Target, a phosphoadenosine phosphosulphate reductase domain-containing protein from Adineta: MGAVHVFQNSNRTEPMCSKFQPNRNRHHLDKCRFEPLGSVRISQEEINRWNVELHDQSPSEIIRWALSQFGSDEAIVSTSFGPYASVLLRLVTEIDPLISILWVDHGYNRPATYKYAEKLQNLLDLKLHVYSPRLTAARRDALFGPLPIARDNEGALRQFSIAMKLEPFTRAMEDLKPRIWIAGLRQEQNTNRQSLDIVSYDSTFQVLKINPLFYWTDVRMKEYLLQNNLPNELDYFDPAKGDEKRECGLHASWARNAVNKQKTNK

Starting design, an 81-residue minibinder: TFDELMRELERLLDEYDEAREAGDEARMAELARDIQADYKESQEIRFEQGINDMEAKTLMAYVAELLQGEYGDVFGFSLFN

Backbone model:
């Protein structure tokens, strides 16, 4: 419904810059016209305005808006191949079949996840960039012990996150150099990310992060899957927490009874 | 300097890990404010000086995840819980 009217701000550039407090004769007009040389320079006021304008747009409209900012060859789409991952992947590939898809594979995924990734790559003909840690999971386990890492060993958890997850992600971002990063983050999944919305700016990688599905619920995700005959895989492993799904299965029936009996034996 | 900020961030993260292991939420909150201040200053310096240091970017990505949960969706799980 309604046209995208970000193009109608030509006579309103002053409000985007008027909040800045230039201590050095670099005025807000210069900052608003800041050169995009390897960086994105935007104001929080712009981000807030975009989030208001995009709130009622469809994911497809949001994706098209995002790609219009710098072009499709300046964009990546990240995925974990976790639950409901096919939704975002279908949406983006419908708009640009050659869009770059990034998967950071730490090496501890369940077999079901690897099979799901293969299925989706074949179904959607994904242009997939896979990044993995320099230290393979087997070598890491041999050197530092198997998963899970003890929850009270925060230093070991930090080193695991850095070596196995964030280093390959950082390397991917350096190699791919995107200006637009599209991801599948949803508000319903995000208990501790209250500052995020459809659009945010990432200072570490200097990219505009776009979450087209941010306001979609699980119900809407499931509807989309059914309407489009898309596969889903719910058997997903979190290596920082261990096998919660498997633990719940084994613990739900047996552990509940064992805990009650052990407490009566005190 | 930027290198000094990175070393200070590492020191603060060590202290934060210890506070978290001890369940000391008041100390975690103090450290989080210091970490956030150094993180912001580091980003500004890195951007202004054109510093391209992969280990620094990785550390700063960890700090962003710690403070705001920025990257859990990339991996399909939280780094912290």
């Amino acid at each position: 419904m309604g046209a995208v009217h970000v193009f109608q701000n030509s006579n309103r550039t002053e409000p985007m810059c008027s909040k800045f407090q230039p201590n050095r004769n670099r005025h807000h007009l210069d900052k608003c016209r800041f050169e995009p040389l390897g960086s994105v320079r935007i104001s929080q006021e712009e981000i807030n305005r975009w989030n208001v304008e995009l709130h009622d747009q469809s994911p497809s409209e949001i994706i098209r808006w995002a790609l219009s900012q710098f072009g499709s060859d300046e964009a990546i789409v990240s995925t974990s191949f976790g639950p409901y991952a096919s939704v975002l992947l279908r949406l983006v590939t419908e708009i640009d079949p050659l869009i770059s898809i990034l998967w950071v594979d730490h090496g501890y995924n369940r077999p079901a996840t690897y099979k799901y990734a293969e299925k989706l790559q074949n179904l959607l003909d994904l242009k997939l960039h896979v990044y993995s840690p320099r230290l393979t999971a087997a070598r890491r386990d041999a050197l530092f012990g198997p998963l899970p890492i003890a929850r009270d060993n925060e230093g070991a958890l930090r080193q695991f996150s850095i070596a196995m997850k964030l280093e390959p992600f950082t390397r991917a971002m350096e190699d791919l150099k995107p200006r637009i990063w599209i991801a599948g983050l949803r508000q319903e999944q995000n208990t501790n990310r209250q500052s995020l919305d459809i659009v945010s700016y990432d200072s570490t990688f200097q990219v505009l992060k776009i979450n087209p599905l941010f306001y979609w619920t699980d119900v809407r995700m499931k509807e989309y899957l059914l309407q489009n005959n898309l596969p889903n895989e719910l058997d997903y492993f979190d290596p920082a927490k261990g096998d919660e799904k498997r633990e719940c299965g084994l613990h739900a029936s047996w552990a509940r009874n064992a805990v009650n009996k052990q407490k009566t034996n005190k | 300097t930027f290198d000094e900020l990175m070393r200070e961030l590492e020191r603060l993260l060590d202290e934060y890990d210890e506070a978290r292991e001890a369940g000391d939420e008041a100390r975690m909150a103090e450290l989080a404010r210091d970490i956030q201040a150094d993180y912001k200053e580091s980003q500004e310096i890195r951007f202004e000086q054109g510093i391209n240091d992969m280990e620094a970017k990785t550390l700063m990505a960890y700090v962003a995840e710690l403070l705001q949960g920025e990257y859990g969706d990339v991996f399909g799980f939280s780094l912290f819980n």

The site combines a helical stretch of the target, from Glu154 to Glu174, with neighbouring strands and loops. The binder's first helix faces target Glu154 and Arg158, its second reaches Ser203 and Thr204, and its third lies along Ile162, Leu166 and Thr170. Its C-terminal loop covers a hydrophobic patch formed by target Val104, Phe169 and Trp181. All structures and outcomes here are computed by a prediction model, and real binding could differ.

The first design carries D17K, in the binder's first helix, and ranks lower than the starting sequence. Asp17 forms a salt bridge with target Arg158 and rests against Glu154. Lysine keeps the Glu154 contact but cannot pair with another positive residue, which probably explains the decline. The pose also shifts, costing binder Glu21 its contacts with target Asp152 and Glu154.

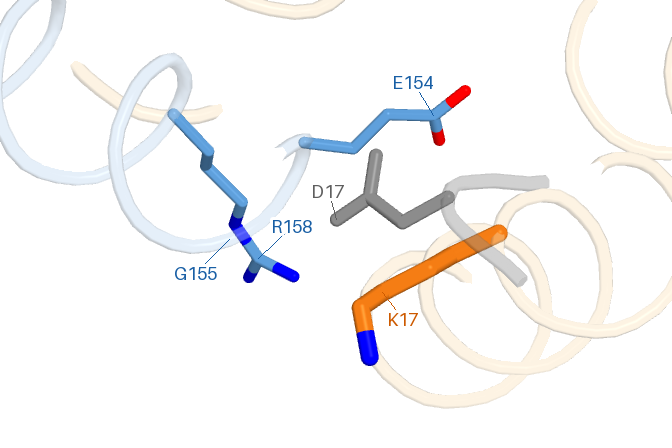
D17K beside target Glu154, Gly155 and Arg158, with the old side chain in gray, the new one in orange and target residues in blue. These views use one predicted model apiece and draw its polar contacts as dashes; the text goes by what most predictions agree on, which may be fewer bonds.

F77Y, in the binder's C-terminal loop, leaves the ranking about where it was. Both rings lie against target Tyr236 and Asp238, and the added hydroxyl finds no hydrogen-bond partner. The starting sequence remains the working design.

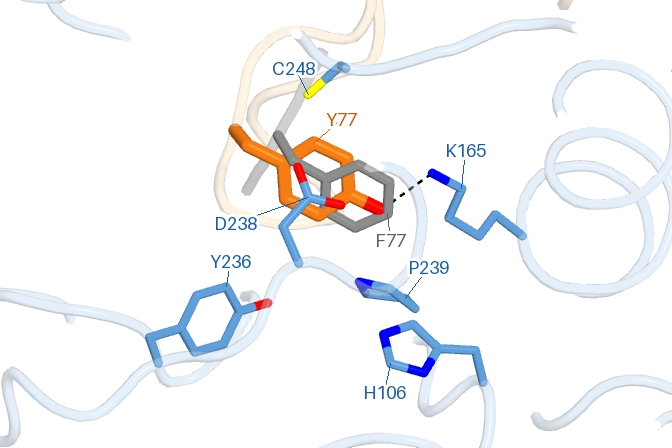
F77Y with target Lys165, Tyr236, Asp238 and Pro239.

Nearby in that loop, F75Q has an essentially neutral predicted effect. Phe75 contacts target Val104, Lys165 and Leu166, and its backbone hydrogen-bonds to Tyr236. In the altered pose, glutamine touches only Asp238. The contacts do not explain why so much can be surrendered at so little cost.

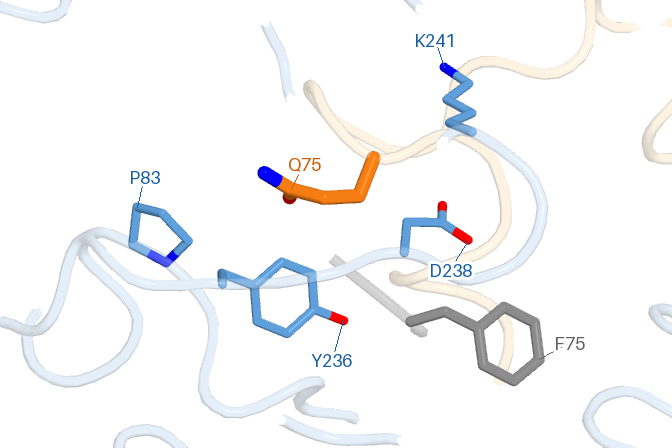
F75Q with target Tyr236, Asp238 and Lys241, the old binder superimposed on the new pose.

With F47L, in the second helix, the design ranks about level. Phenylalanine sits against target Arg41 and Gln206, while the smaller leucine retains only Gln206. An aromatic ring appears dispensable here.

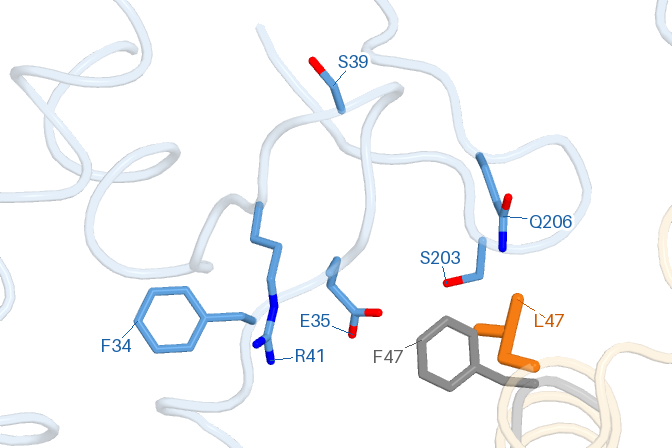
F47L near target Phe34, Arg41, Ser203 and Gln206.

The loop mutation L79A makes no appreciable difference to the ranking. Trimming leucine to a methyl group removes its packing against target Ser161, Lys165 and Leu166. As the binder resettles, the backbone at position 79 hydrogen-bonds to target Arg246, perhaps offsetting the loss.

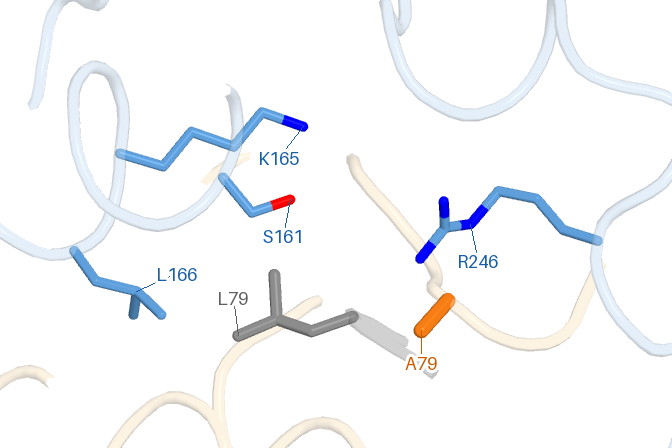
L79A with target Ser161, Lys165, Leu166 and Arg246.

For D17S, the predicted effect is negative. Serine still touches target Glu154 but gives up the salt bridge to Arg158. Because serine is neutral, this suggests that losing the carboxylate is costly even without introducing a positive charge.

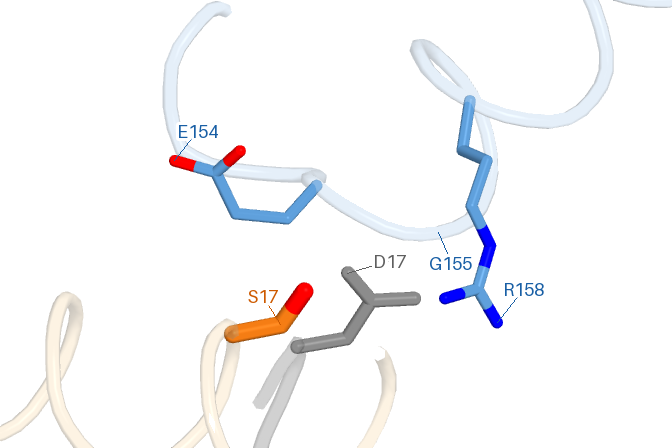
D17S beside target Glu154, Gly155 and Arg158.

F75A ranks about the same as the working design, still the starting sequence. Alanine makes no stable contact with the target, and in the new pose binder Phe77 and Leu79 also lose packing. As with glutamine, the contacts give no clear reason for this tolerance.

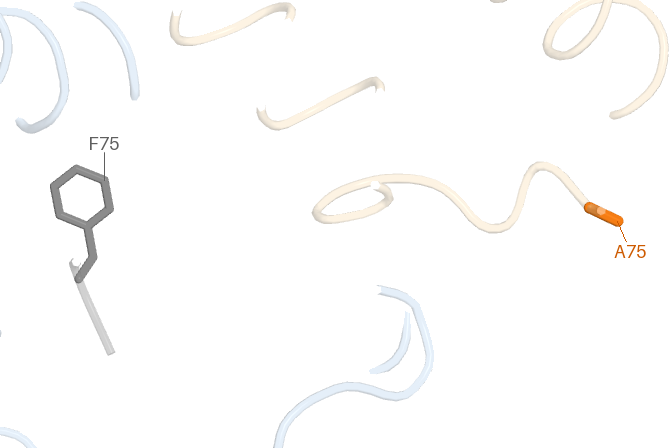
F75A, with the old binder superimposed on the new pose and no target residue near enough to draw.

T58I changes the third helix, and its predicted effect is positive. Thr58 touches target Leu166 and hydrogen-bonds to Thr170. Isoleucine trades these for packing against Ile162, Glu167 and Thr170, so a larger nonpolar side chain seems to suit this helical face better than a hydroxyl. The pose adjusts, bringing binder Lys57 and Met60 against target Thr204 and binder Ala61 against Leu166, while binder Tyr39 loses its hydrogen bond to Thr204. T58I joins the working design.

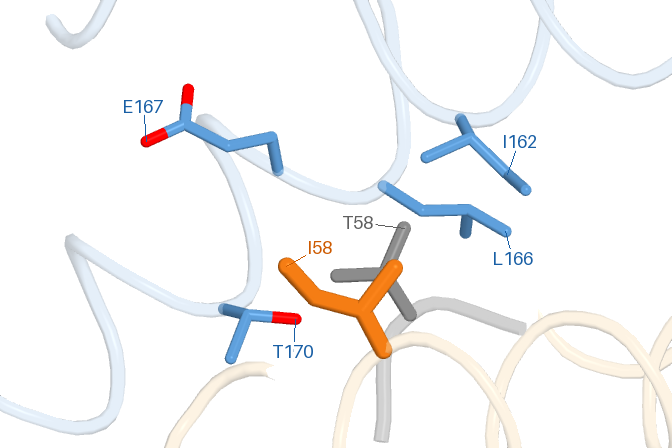
T58I among target Ile162, Leu166, Glu167 and Thr170.

Adding Q68Y, at the end of the same helix, produces a design that ranks higher than T58I alone. Gln68 has no persistent partner, whereas Tyr68 makes a backbone hydrogen bond to target Arg193. Since the ring does not supply that bond, tyrosine may help indirectly through the accompanying shift in pose. The working design now carries both mutations.

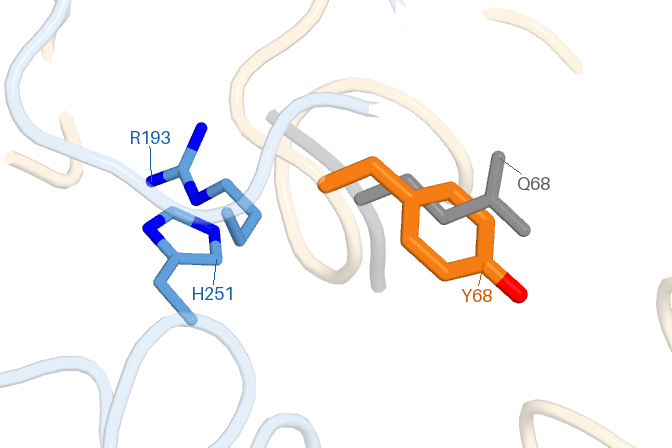
Q68Y with target Arg193 and His251.

On this background, I58S ranks lower. Serine restores a hydrogen bond to target Thr170 but loses the isoleucine's packing, and binder Met60 parts from target Thr204. Like the threonine comparison, this suggests that nonpolar bulk is worth more here than the hydrogen bond. Ile58 stays.

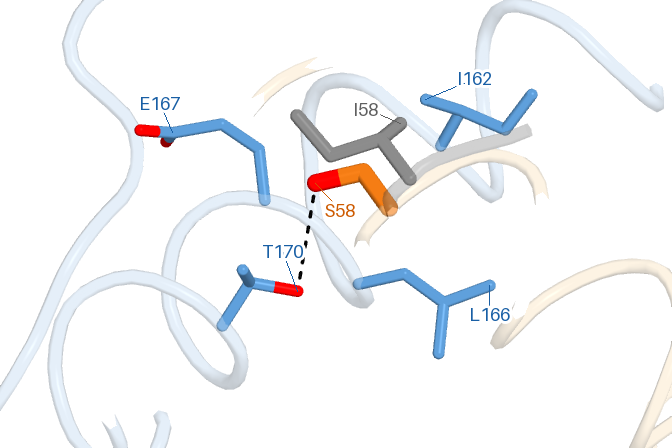
I58S among target Ile162, Leu166, Glu167 and Thr170.

The predicted effect of L13R, in the first helix, is strongly negative. In the working design, Leu13 only grazes target Arg158. Arginine lies against it, placing two positive charges together, and repulsion is the likely cause. The binder shifts, and its Lys57 and Met60 lose contact with target Thr170 and Thr204, respectively.

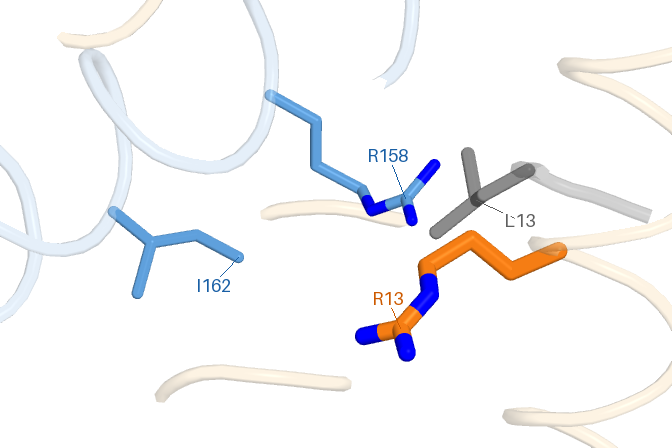
L13R beside target Arg158 and Ile162.

D17P also ranks below the working design. Proline touches target Glu154 but forms no salt bridge with Arg158, and binder Glu21 loses contact with target Asp152. Proline can strain a helix, yet the missing salt bridge is the simpler explanation because the lysine and serine variants share it.

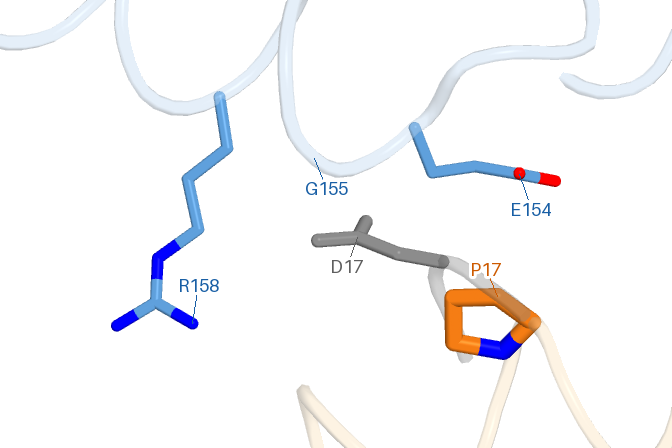
D17P beside target Glu154, Gly155 and Arg158.

With F75R, the predicted effect is negative. In the working design, Phe75 contacts target Val104, His106, Met164 and Lys165, while arginine finds no lasting partner. The shifted binder also loses the packing of its Tyr62 on target Ile162 and its Tyr71 on Phe169. Glutamine and alanine were tolerated, so removing the ring is an insufficient explanation. A positive charge may be unwelcome near Lys165, although those mutations were made on the earlier background.

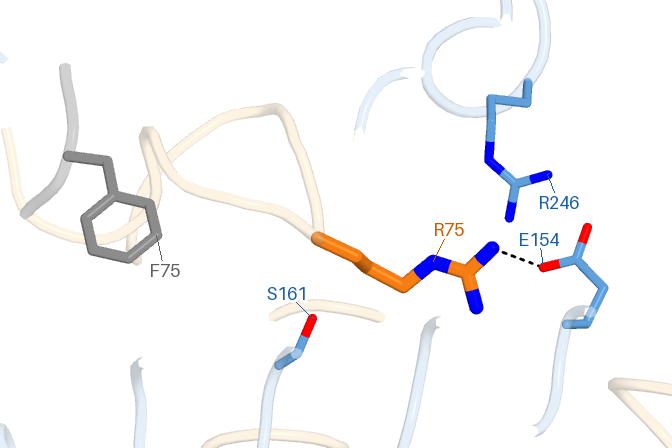
F75R with target Glu154, Ser161 and Arg246, the old binder superimposed on the new pose.

L67F, in the third helix, leaves the ranking practically unchanged. Leu67 just brushes target His251, and phenylalanine establishes no consistent contact, so the extra bulk apparently goes unused. The mutation is not kept.

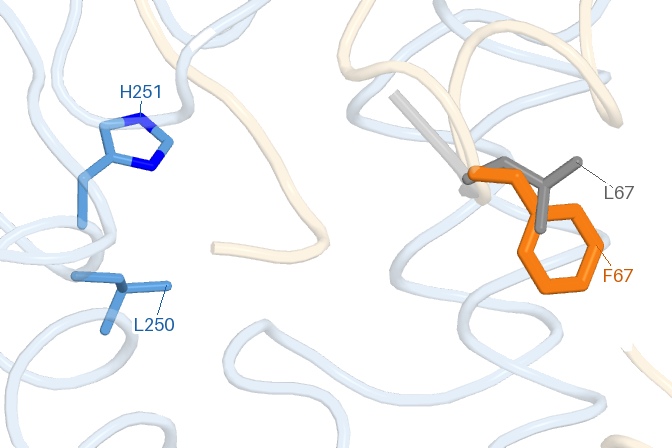
L67F near target Leu250 and His251.

The best design overall combines T58I and Q68Y. It ranks higher than the starting sequence, and its interface is predicted with confidence.

Final sequence: TFDELMRELERLLDEYDEAREAGDEARMAELARDIQADYKESQEIRFEQGINDMEAKILMAYVAELLYGEYGDVFGFSLFN

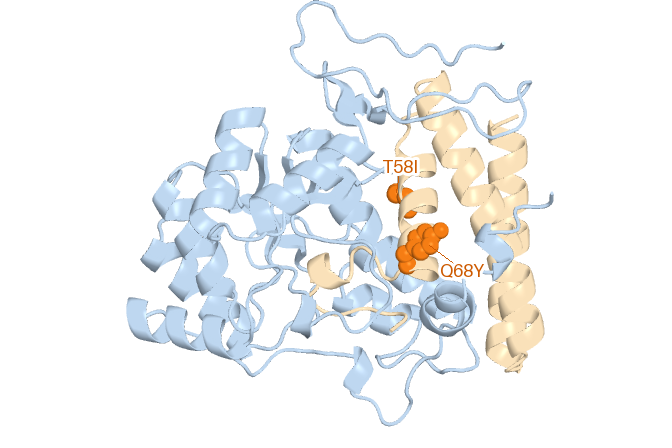
The final complex, with the target in pale blue, the binder in pale orange and the side chains that differ from the start as orange spheres.

Against this target, the predictions favor acidic residues facing Arg158. Binder Glu10, Asp14 and Asp17 all pair with it in the final model, and Asp17 outranks every replacement tried. They also favor a nonpolar side chain such as isoleucine at binder position 58, against target Ile162, Glu167 and Thr170, and tyrosine over glutamine at 68, near Arg193. Binder Tyr62, Tyr71 and Val74 cover much of the target's hydrophobic surface, though their importance is untested. Positions 47, 67, 75, 77 and 79 each tolerate some substitution without gain. The changes the predictions disfavor are arginine at 13 above all, loss of the acid at 17, a small polar residue at 58 and arginine at 75.